# Fitting a helical minibinder to a DUF2241 protein

The target is a DUF2241 domain-containing protein from Betaproteobacteria. The site addressed here is made mostly of loops, with a little strand and helix, and mixes nonpolar side chains with charged ones.

Target sequence: MSGECDLERLVRHLAPKLHADHYVYCSFADHRLPDGLQPLCTFREAEGLTAIVERTQAESARVPFVFEARLITLTVHSSLEAIGLLATVASKLAAAGIPCNAIAAYHHDHILVPVAQAQQALAVLQRIATGSVHEPSPNTV

The starting design is a 65-residue minibinder: SEDEEYDRHVRAYRELMEIIAELQRRGIISAEEAREYRRRLIKVMTRIMYEWMRRRAERERREAQ

Modelled complex:
Amino acid sequence: MSGECDLERLVRHLAPKLHADHYVYCSFADHRLPDGLQPLCTFREAEGLTAIVERTQAESARVPFVFEARLITLTVHSSLEAIGLLATVASKLAAAGIPCNAIAAYHHDHILVPVAQAQQALAVLQRIATGSVHEPSPNTV
Amino acid sequence: SEDEEYDRHVRAYRELMEIIAELQRRGIISAEEAREYRRRLIKVMTRIMYEWMRRRAERERREAQ
């Protein structure tokens, strides 16, 4: 397995997909999921059960939430053993001032970004795939 | 109404979470302090939410009779 060749191919074929739905973050101190929620993701933390759910579900169930976001899936098929893909993505988004909330799932990596920055985030990720990261800047003198 | 009161608590919860985030970003409170404040808010809001859900379910049962 060549990690350096795999990373370059993963980056080139990133193929980001921006989903239409809006998601929100909830935390429930008693580690119970309220009725009416089918979360995208849950994570048990010391402070409570984190649940990322569609905004419409949270509003219908009238549960408290924060951080409205859009979901971008990196449709490239990455190995769980792949090295550097999320680090590359997070670094580029950080350089653009965009929070990167990543979920490294079984088949794909996904990121949640603020609603207001979703189109900007998509554009940043698409430019990674076209190689602007790997091409030297023009010499300016 | 009980629903309007609950909605006010939800709005207050969100505003306080934003305030905690701002204070942490400005370096006024530490990350450890911010985590403790969030933990306390989450605990209170979780209790308020389940109390409202219980009372709503009771109202719905009475209206169905």

All structures and binding effects described here are predicted by computation, and none has been measured in a laboratory.

Two binder helices meet the site. Helix 1 runs along the target's Arg62, Pro64, Phe65 and Val66. Helix 2 stretches from the target's Glu47, past its Ser27 to Pro34 segment, to Arg62. Each variant is built on the running best, initially the starting design, and compared with it.

## Helix 2 between the target's loops

What does M49H do in the middle of the interface? It is predicted to destabilize the complex greatly, so methionine stays. The binder's Met49 nestles among the target's Phe28, Pro34, Val63 and Pro64, whereas the histidine variant cannot be placed reliably. A rigid, polar ring is probably a poor substitute for a flexible, nonpolar chain in these greasy surroundings.

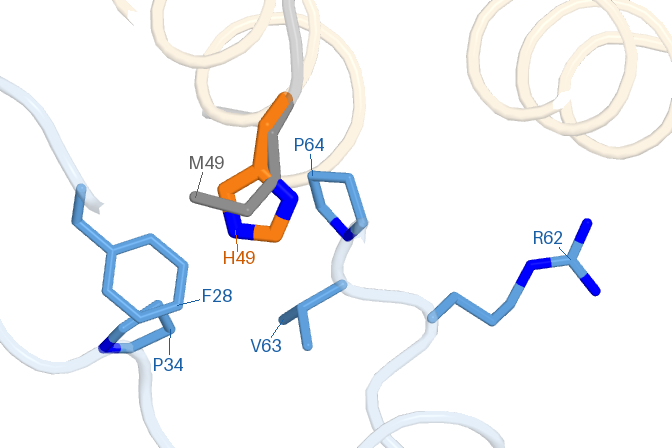
M49H laid onto the earlier design's pose, with the old side chain in gray, the new one in orange and target Phe28, Pro34, Arg62, Val63 and Pro64 in blue. Throughout, dashed lines are the polar contacts of just the one model drawn; the text counts only contacts that most of the models share.

How do W52Y and M53L fare together? The pair is computed to be favorable and is carried forward. The binder's Trp52 only leaned on target Arg62, while Tyr52 also hydrogen-bonds to it. Leu53 gives up methionine's contact with target Pro34 and just grazes Ala61 and Arg62. Elsewhere, binder Arg56 settles against target Arg62, and binder Tyr50 loses its hydrogen bond to the target's Arg32 backbone. The new hydroxyl may help, but this variant cannot separate the two substitutions.

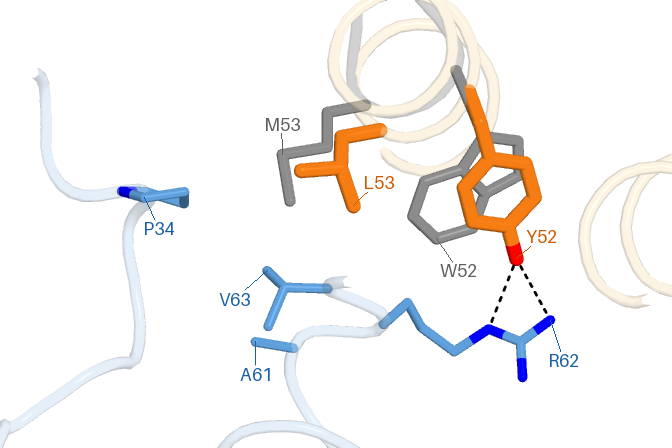
W52Y and M53L beside target Pro34, Ala61, Arg62 and Val63.

## The surface around target Val66, Glu47 and Ala29

What comes of combining H9R, M17Y and R39K? The result is a better predicted binder, and all three join the running best. The binder's Met17 only brushed target Val66, but Tyr17 rests against it, as binder Tyr13 now does too. Lys39 keeps arginine's contact with target Glu47, and position 9 has no lasting contact before or after. Fuller aromatic cover over the valine is a plausible explanation, though no substitution is tested alone.

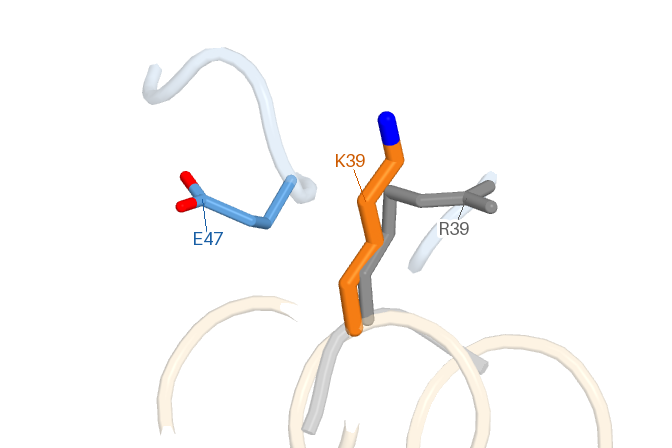
R39K beside target Glu47.

Where do D3Q and I42M take the design? They make it a far poorer predicted binder, and neither is kept. The binder's Asp3 had only a glancing contact with target Arg62, while Ile42 sat against target Ser27 and Ala29. The variant has no dependable modelled arrangement, so the cause is uncertain. Methionine may fit those small residues less well than a branched side chain, or the lost charge near the arginine may matter.

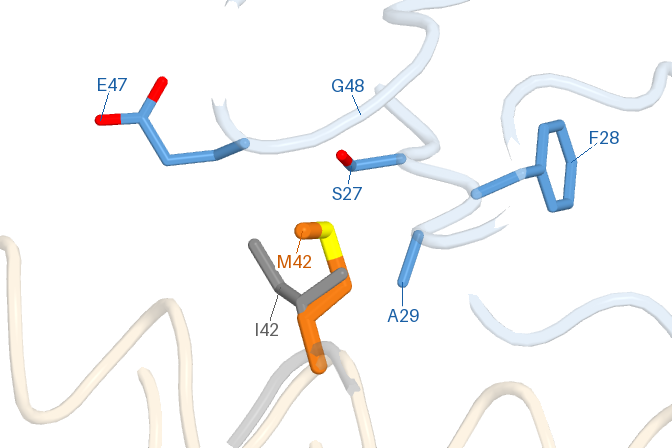
I42M with target Ser27, Phe28, Ala29, Glu47 and Gly48.

Does reversing a charge with K43E matter? It is computed to be roughly neutral, and the running best keeps Lys43. Both side chains lie against target Ala29, which has no charge to favor either. Binder Tyr50 gains a hydrogen bond to target Asp30, with no clear overall benefit.

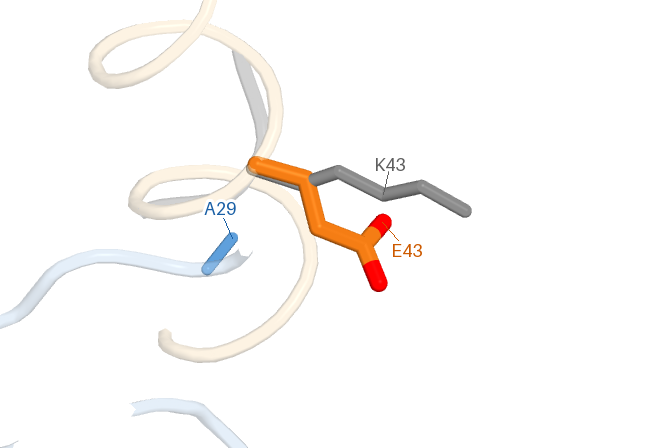
K43E beside target Ala29.

What happens with T46L, one turn along helix 2? This substitution is computed to be strongly unfavorable and is dropped. The binder's Thr46 touches target Ala29 and hydrogen-bonds to its backbone. Leucine reaches target Phe28, Ala29 and Asp30 but has no hydroxyl to make that bond. Although binder Tyr50 gains a bond to target Asp30, binder Ile42 and Lys43 leave target Ala29, and Met49 leaves target Pro34. The extra bulk seems to prop the helix away from the surface.

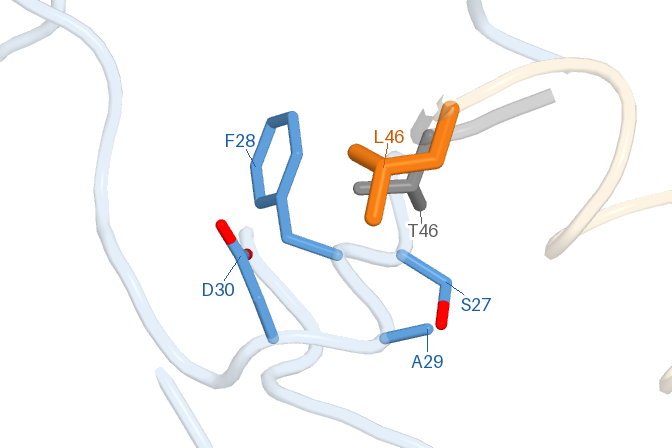
T46L with target Ser27, Phe28, Ala29 and Asp30.

## On either side of target Arg62

How does helix 1 respond to Y6E and D7V? Together they are predicted to destabilize the complex severely, and both are discarded. The binder's Tyr6 lies along target Arg62 and hydrogen-bonds to its backbone, while Asp7 forms a salt bridge with it. No trustworthy placement emerges for the variant. Valine cannot form that bridge and glutamate lacks tyrosine's broad ring, so either loss could contribute.

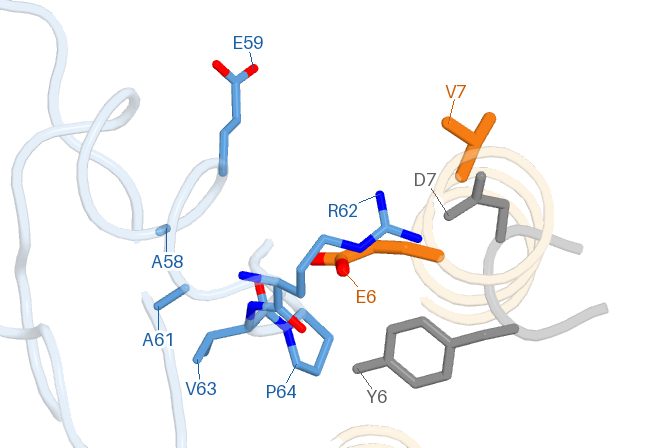
Y6E and D7V laid onto the earlier design's pose, with target Ala58, Glu59 and Ala61 through Pro64.

What about two aromatic substitutions on helix 2, L53W and R56Y? The variant is a poorer predicted binder, so the running best stands. Where Leu53 skimmed the surface, Trp53 touches target Val63 and hydrogen-bonds to the Ala61 backbone, and binder Tyr50 gains a bond to target Asp30. Tyr56, however, makes no persistent contact, whereas Arg56 lay against target Arg62. Arginines can stack despite their like charges, and losing that contact may outweigh the gains, though the tryptophan could carry its own cost.

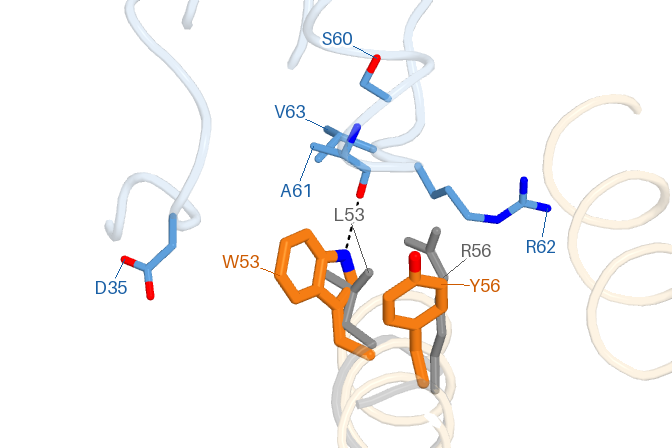
L53W and R56Y with target Asp35, Ser60, Ala61, Arg62 and Val63.

## The target's Ala29 to Pro34 loop

How does a large ring fare in T46W? It is computed to be highly unfavorable, and Thr46 remains. Tryptophan contacts target Phe28, Ala29 and Asp30, trading threonine's bond to the Ala29 backbone for one to Asp30. As with leucine, binder Ile42 and Lys43 lose target Ala29, and Met49 loses target Pro34. The repeated pattern suggests that this position needs a small side chain able to bond to the backbone.

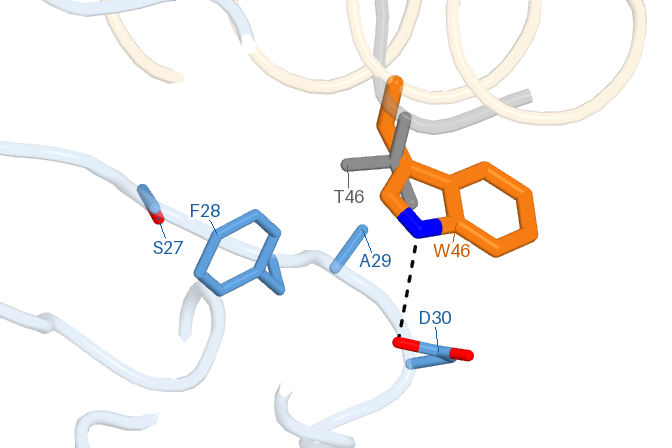
T46W with target Ser27, Phe28, Ala29 and Asp30.

And the same ring a turn farther on, in Y50W? It is predicted to stabilize the complex and becomes part of the running best. The binder's Tyr50 rested on target Asp30 and Pro34. Trp50 keeps the proline contact, adds one with target Arg32 and hydrogen-bonds to Asp30, while binder Thr46 now reaches target Phe28. The indole probably suits this loop because it offers a wide face and a hydrogen-bond donor where there is room for both.

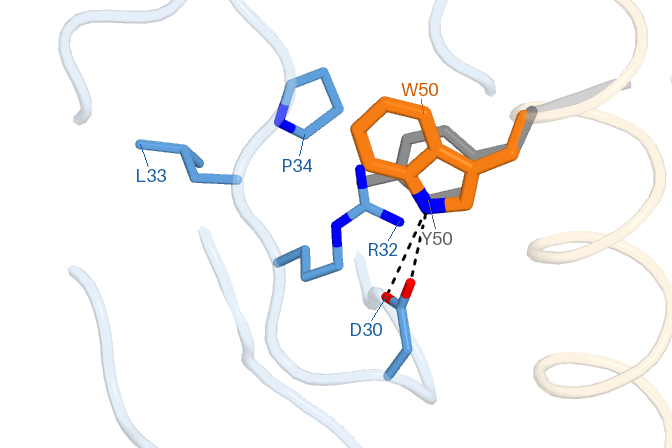
Y50W with target Asp30, Arg32, Leu33 and Pro34.

## Target Arg62 and the neighboring nonpolar patch

What does Y52W, a return to the starting residue, do? The reversal is computed to be unfavorable, so Tyr52 is retained. Tryptophan still touches target Arg62 but lacks tyrosine's hydrogen bond to it. Binder Arg56 also loses its contact with that arginine and its bond to the target's Ser60 backbone. This isolates a predicted preference for tyrosine, which may reflect both its own bond and the room it leaves for its neighbor.

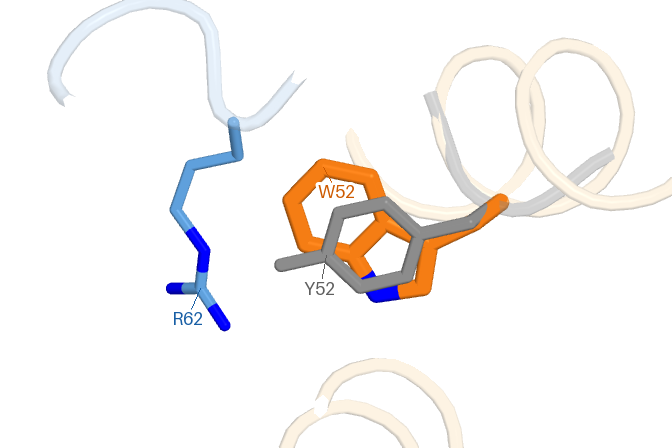
Y52W beside target Arg62.

Does lengthening an acidic side chain with D3E change anything? Predicted binding is about the same, and Asp3 stays in the binder. Aspartate hardly reaches target Arg62, whereas glutamate forms a salt bridge with it. Exposed salt bridges often add little because water already solvates both charges well, which may be the case here.

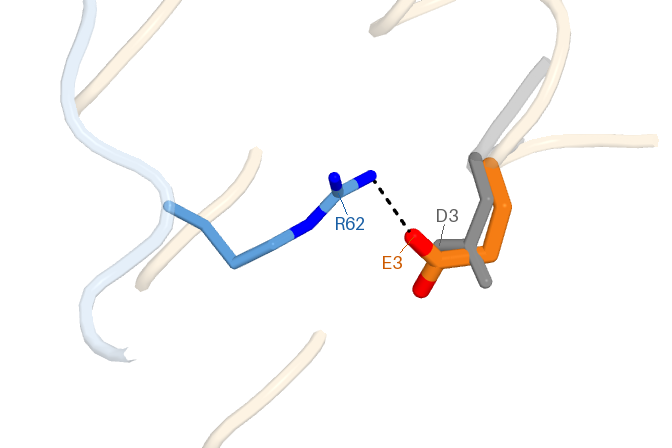
D3E beside target Arg62.

How does M49F sit in the nonpolar patch? It is predicted to destabilize the complex and is not adopted. Phenylalanine keeps methionine's contacts with target Phe28, Pro34, Val63 and Pro64 and adds Arg62, while binder Trp50 gains target Leu33. Yet binder Arg56 loses its hold on target Ser60 and Arg62. Taken with the histidine result, this suggests that a pliable chain fits here better than a rigid ring, even a nonpolar one.

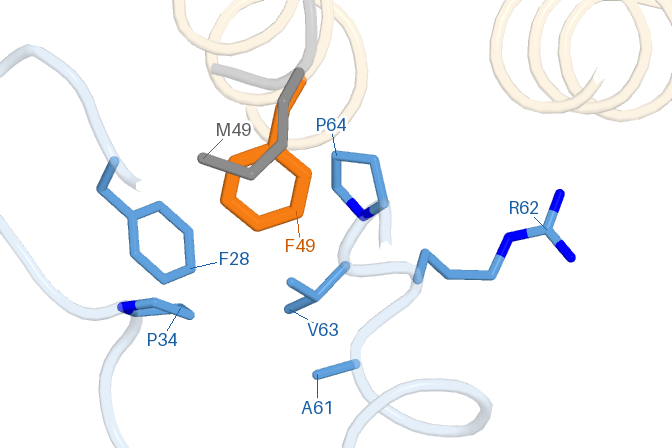
M49F with target Phe28, Pro34, Ala61, Arg62, Val63 and Pro64.

## Helix 2 along the target's strand

Does moving a side-chain branch with I42L make a difference? The predicted stability of the complex is essentially unchanged, and the running best keeps Ile42. Leucine covers target Ser27 and Ala29 just as isoleucine does, so either branched, nonpolar shape appears to serve.

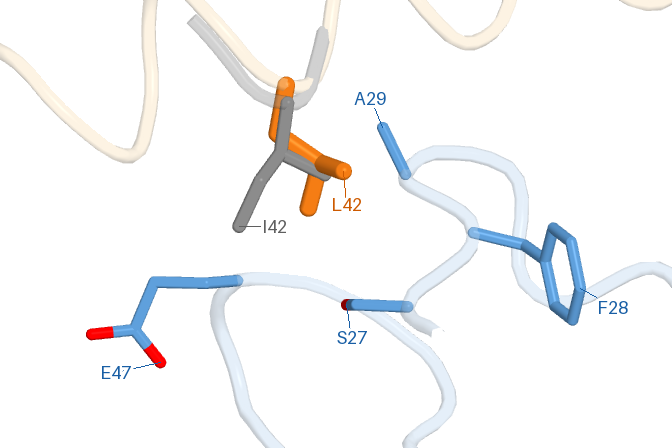
I42L with target Ser27, Phe28, Ala29 and Glu47.

What follows from making M45F, T46F and Y52D at once? This variant is a far poorer predicted binder and is set aside. In the running best, Met45 touches target Pro64, Thr46 meets target Phe28 and bonds to the Ala29 backbone, and Tyr52 bonds to target Arg62. The variant's position is too uncertain for new contacts to be read. Phenylalanine at binder position 46 fits the earlier trouble with bulk there, but the other substitutions may share the blame.

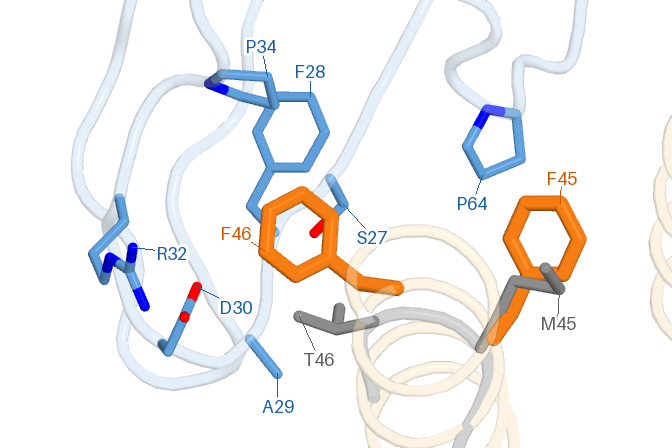
M45F and T46F laid onto the earlier design's pose, with target Ser27 through Asp30, Arg32, Pro34 and Pro64.

## Helix 1 along target Pro64 to Val66

What is the effect of a smaller side chain in Y13V? It is computed to be unfavorable, so the binder keeps Tyr13. Tyrosine spans target Pro64 and Val66, while valine holds no stable contact. Binder Arg14, Tyr17 and Thr46 also lose their packing against target Phe65, Val66 and Phe28, respectively, although Arg56 gains a bond to the target's Ala61 backbone. The ring seems to help seat its neighbors as well as bridging the gap itself.

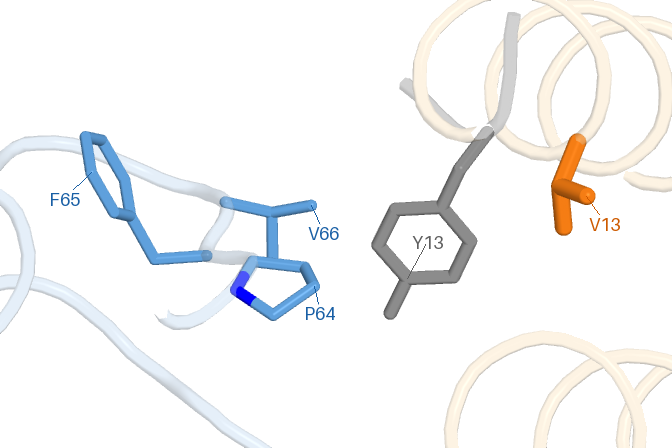
Y13V with target Pro64, Phe65 and Val66.

And next door, what does R14W do? It yields a poorer predicted binder, leaving Arg14 in place. Arginine lies against target Phe65 and hydrogen-bonds to its backbone. Tryptophan touches both Phe65 and Val66 of the target but loses the bond. The wider nonpolar contact apparently does not repay the loss of a well-placed polar one.

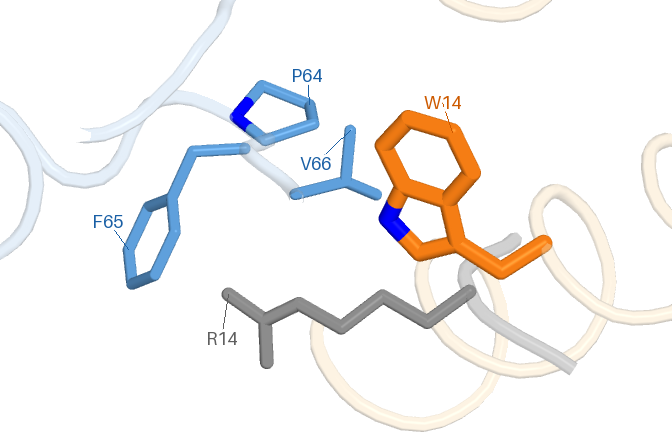
R14W with target Pro64, Phe65 and Val66.

## The aromatic pair on helix 2

How do W50L and Y52D work in combination? They are predicted to destabilize the complex greatly, and neither is carried forward. Leu50 scarcely meets target Asp30, giving up tryptophan's hydrogen bond there and its contacts with target Arg32 and Pro34. Asp52 exchanges tyrosine's packing and hydrogen bond for a salt bridge to target Arg62, and binder Asp3 forms one too. Meanwhile, binder Thr46 loses target Phe28, and Arg56 loses its bond to target Ser60. Charge pairing seems unable to replace what the rings supplied, though the cost cannot be divided between the substitutions.

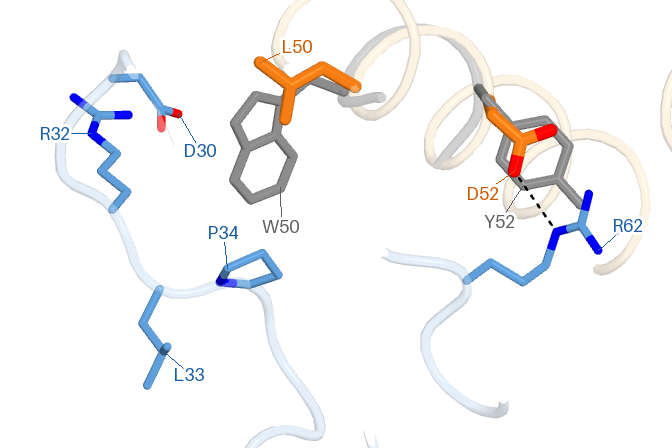
W50L and Y52D with target Asp30, Arg32, Leu33, Pro34 and Arg62.

## The whole interface

The best design overall carries H9R, M17Y, R39K, Y50W, W52Y and M53L. It is a far better predicted binder than the starting design, and its interface is modelled with confidence.

Final sequence: SEDEEYDRRVRAYRELYEIIAELQRRGIISAEEAREYRKRLIKVMTRIMWEYLRRRAERERREAQ

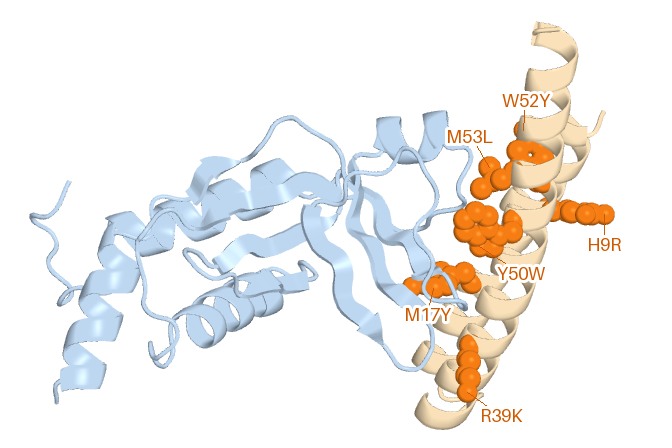
The whole final complex, with the target in pale blue, the binder in pale orange and side chains that differ from the start as orange spheres.

On binder helix 2, the predictions favor a small hydrogen-bonding threonine at 46 against the target's Ala29 backbone, and a flexible methionine at 49 among target Phe28, Pro34, Val63 and Pro64. They also favor rings that both pack and hydrogen-bond: tryptophan at 50 on the target's Asp30 loop and tyrosine at 52 on target Arg62, with binder Arg56 alongside. Binder position 42 accepts isoleucine or leucine, and 43 tolerates either charge.

On helix 1, they favor an aromatic ring at 13 over target Pro64 and Val66, and an arginine at 14 that bonds to the target's Phe65 backbone. The binder's Tyr6, Asp7 and Tyr17 also look worth keeping, though that evidence comes from combined substitutions.

The changes to avoid, by these predictions, are bulk at binder position 46, rigid rings at 49, a short side chain at 13, and trading backbone hydrogen bonds for extra surface contact. Additional salt bridges to target Arg62 show no computed benefit, and a new contact is most promising when the neighboring residues keep theirs.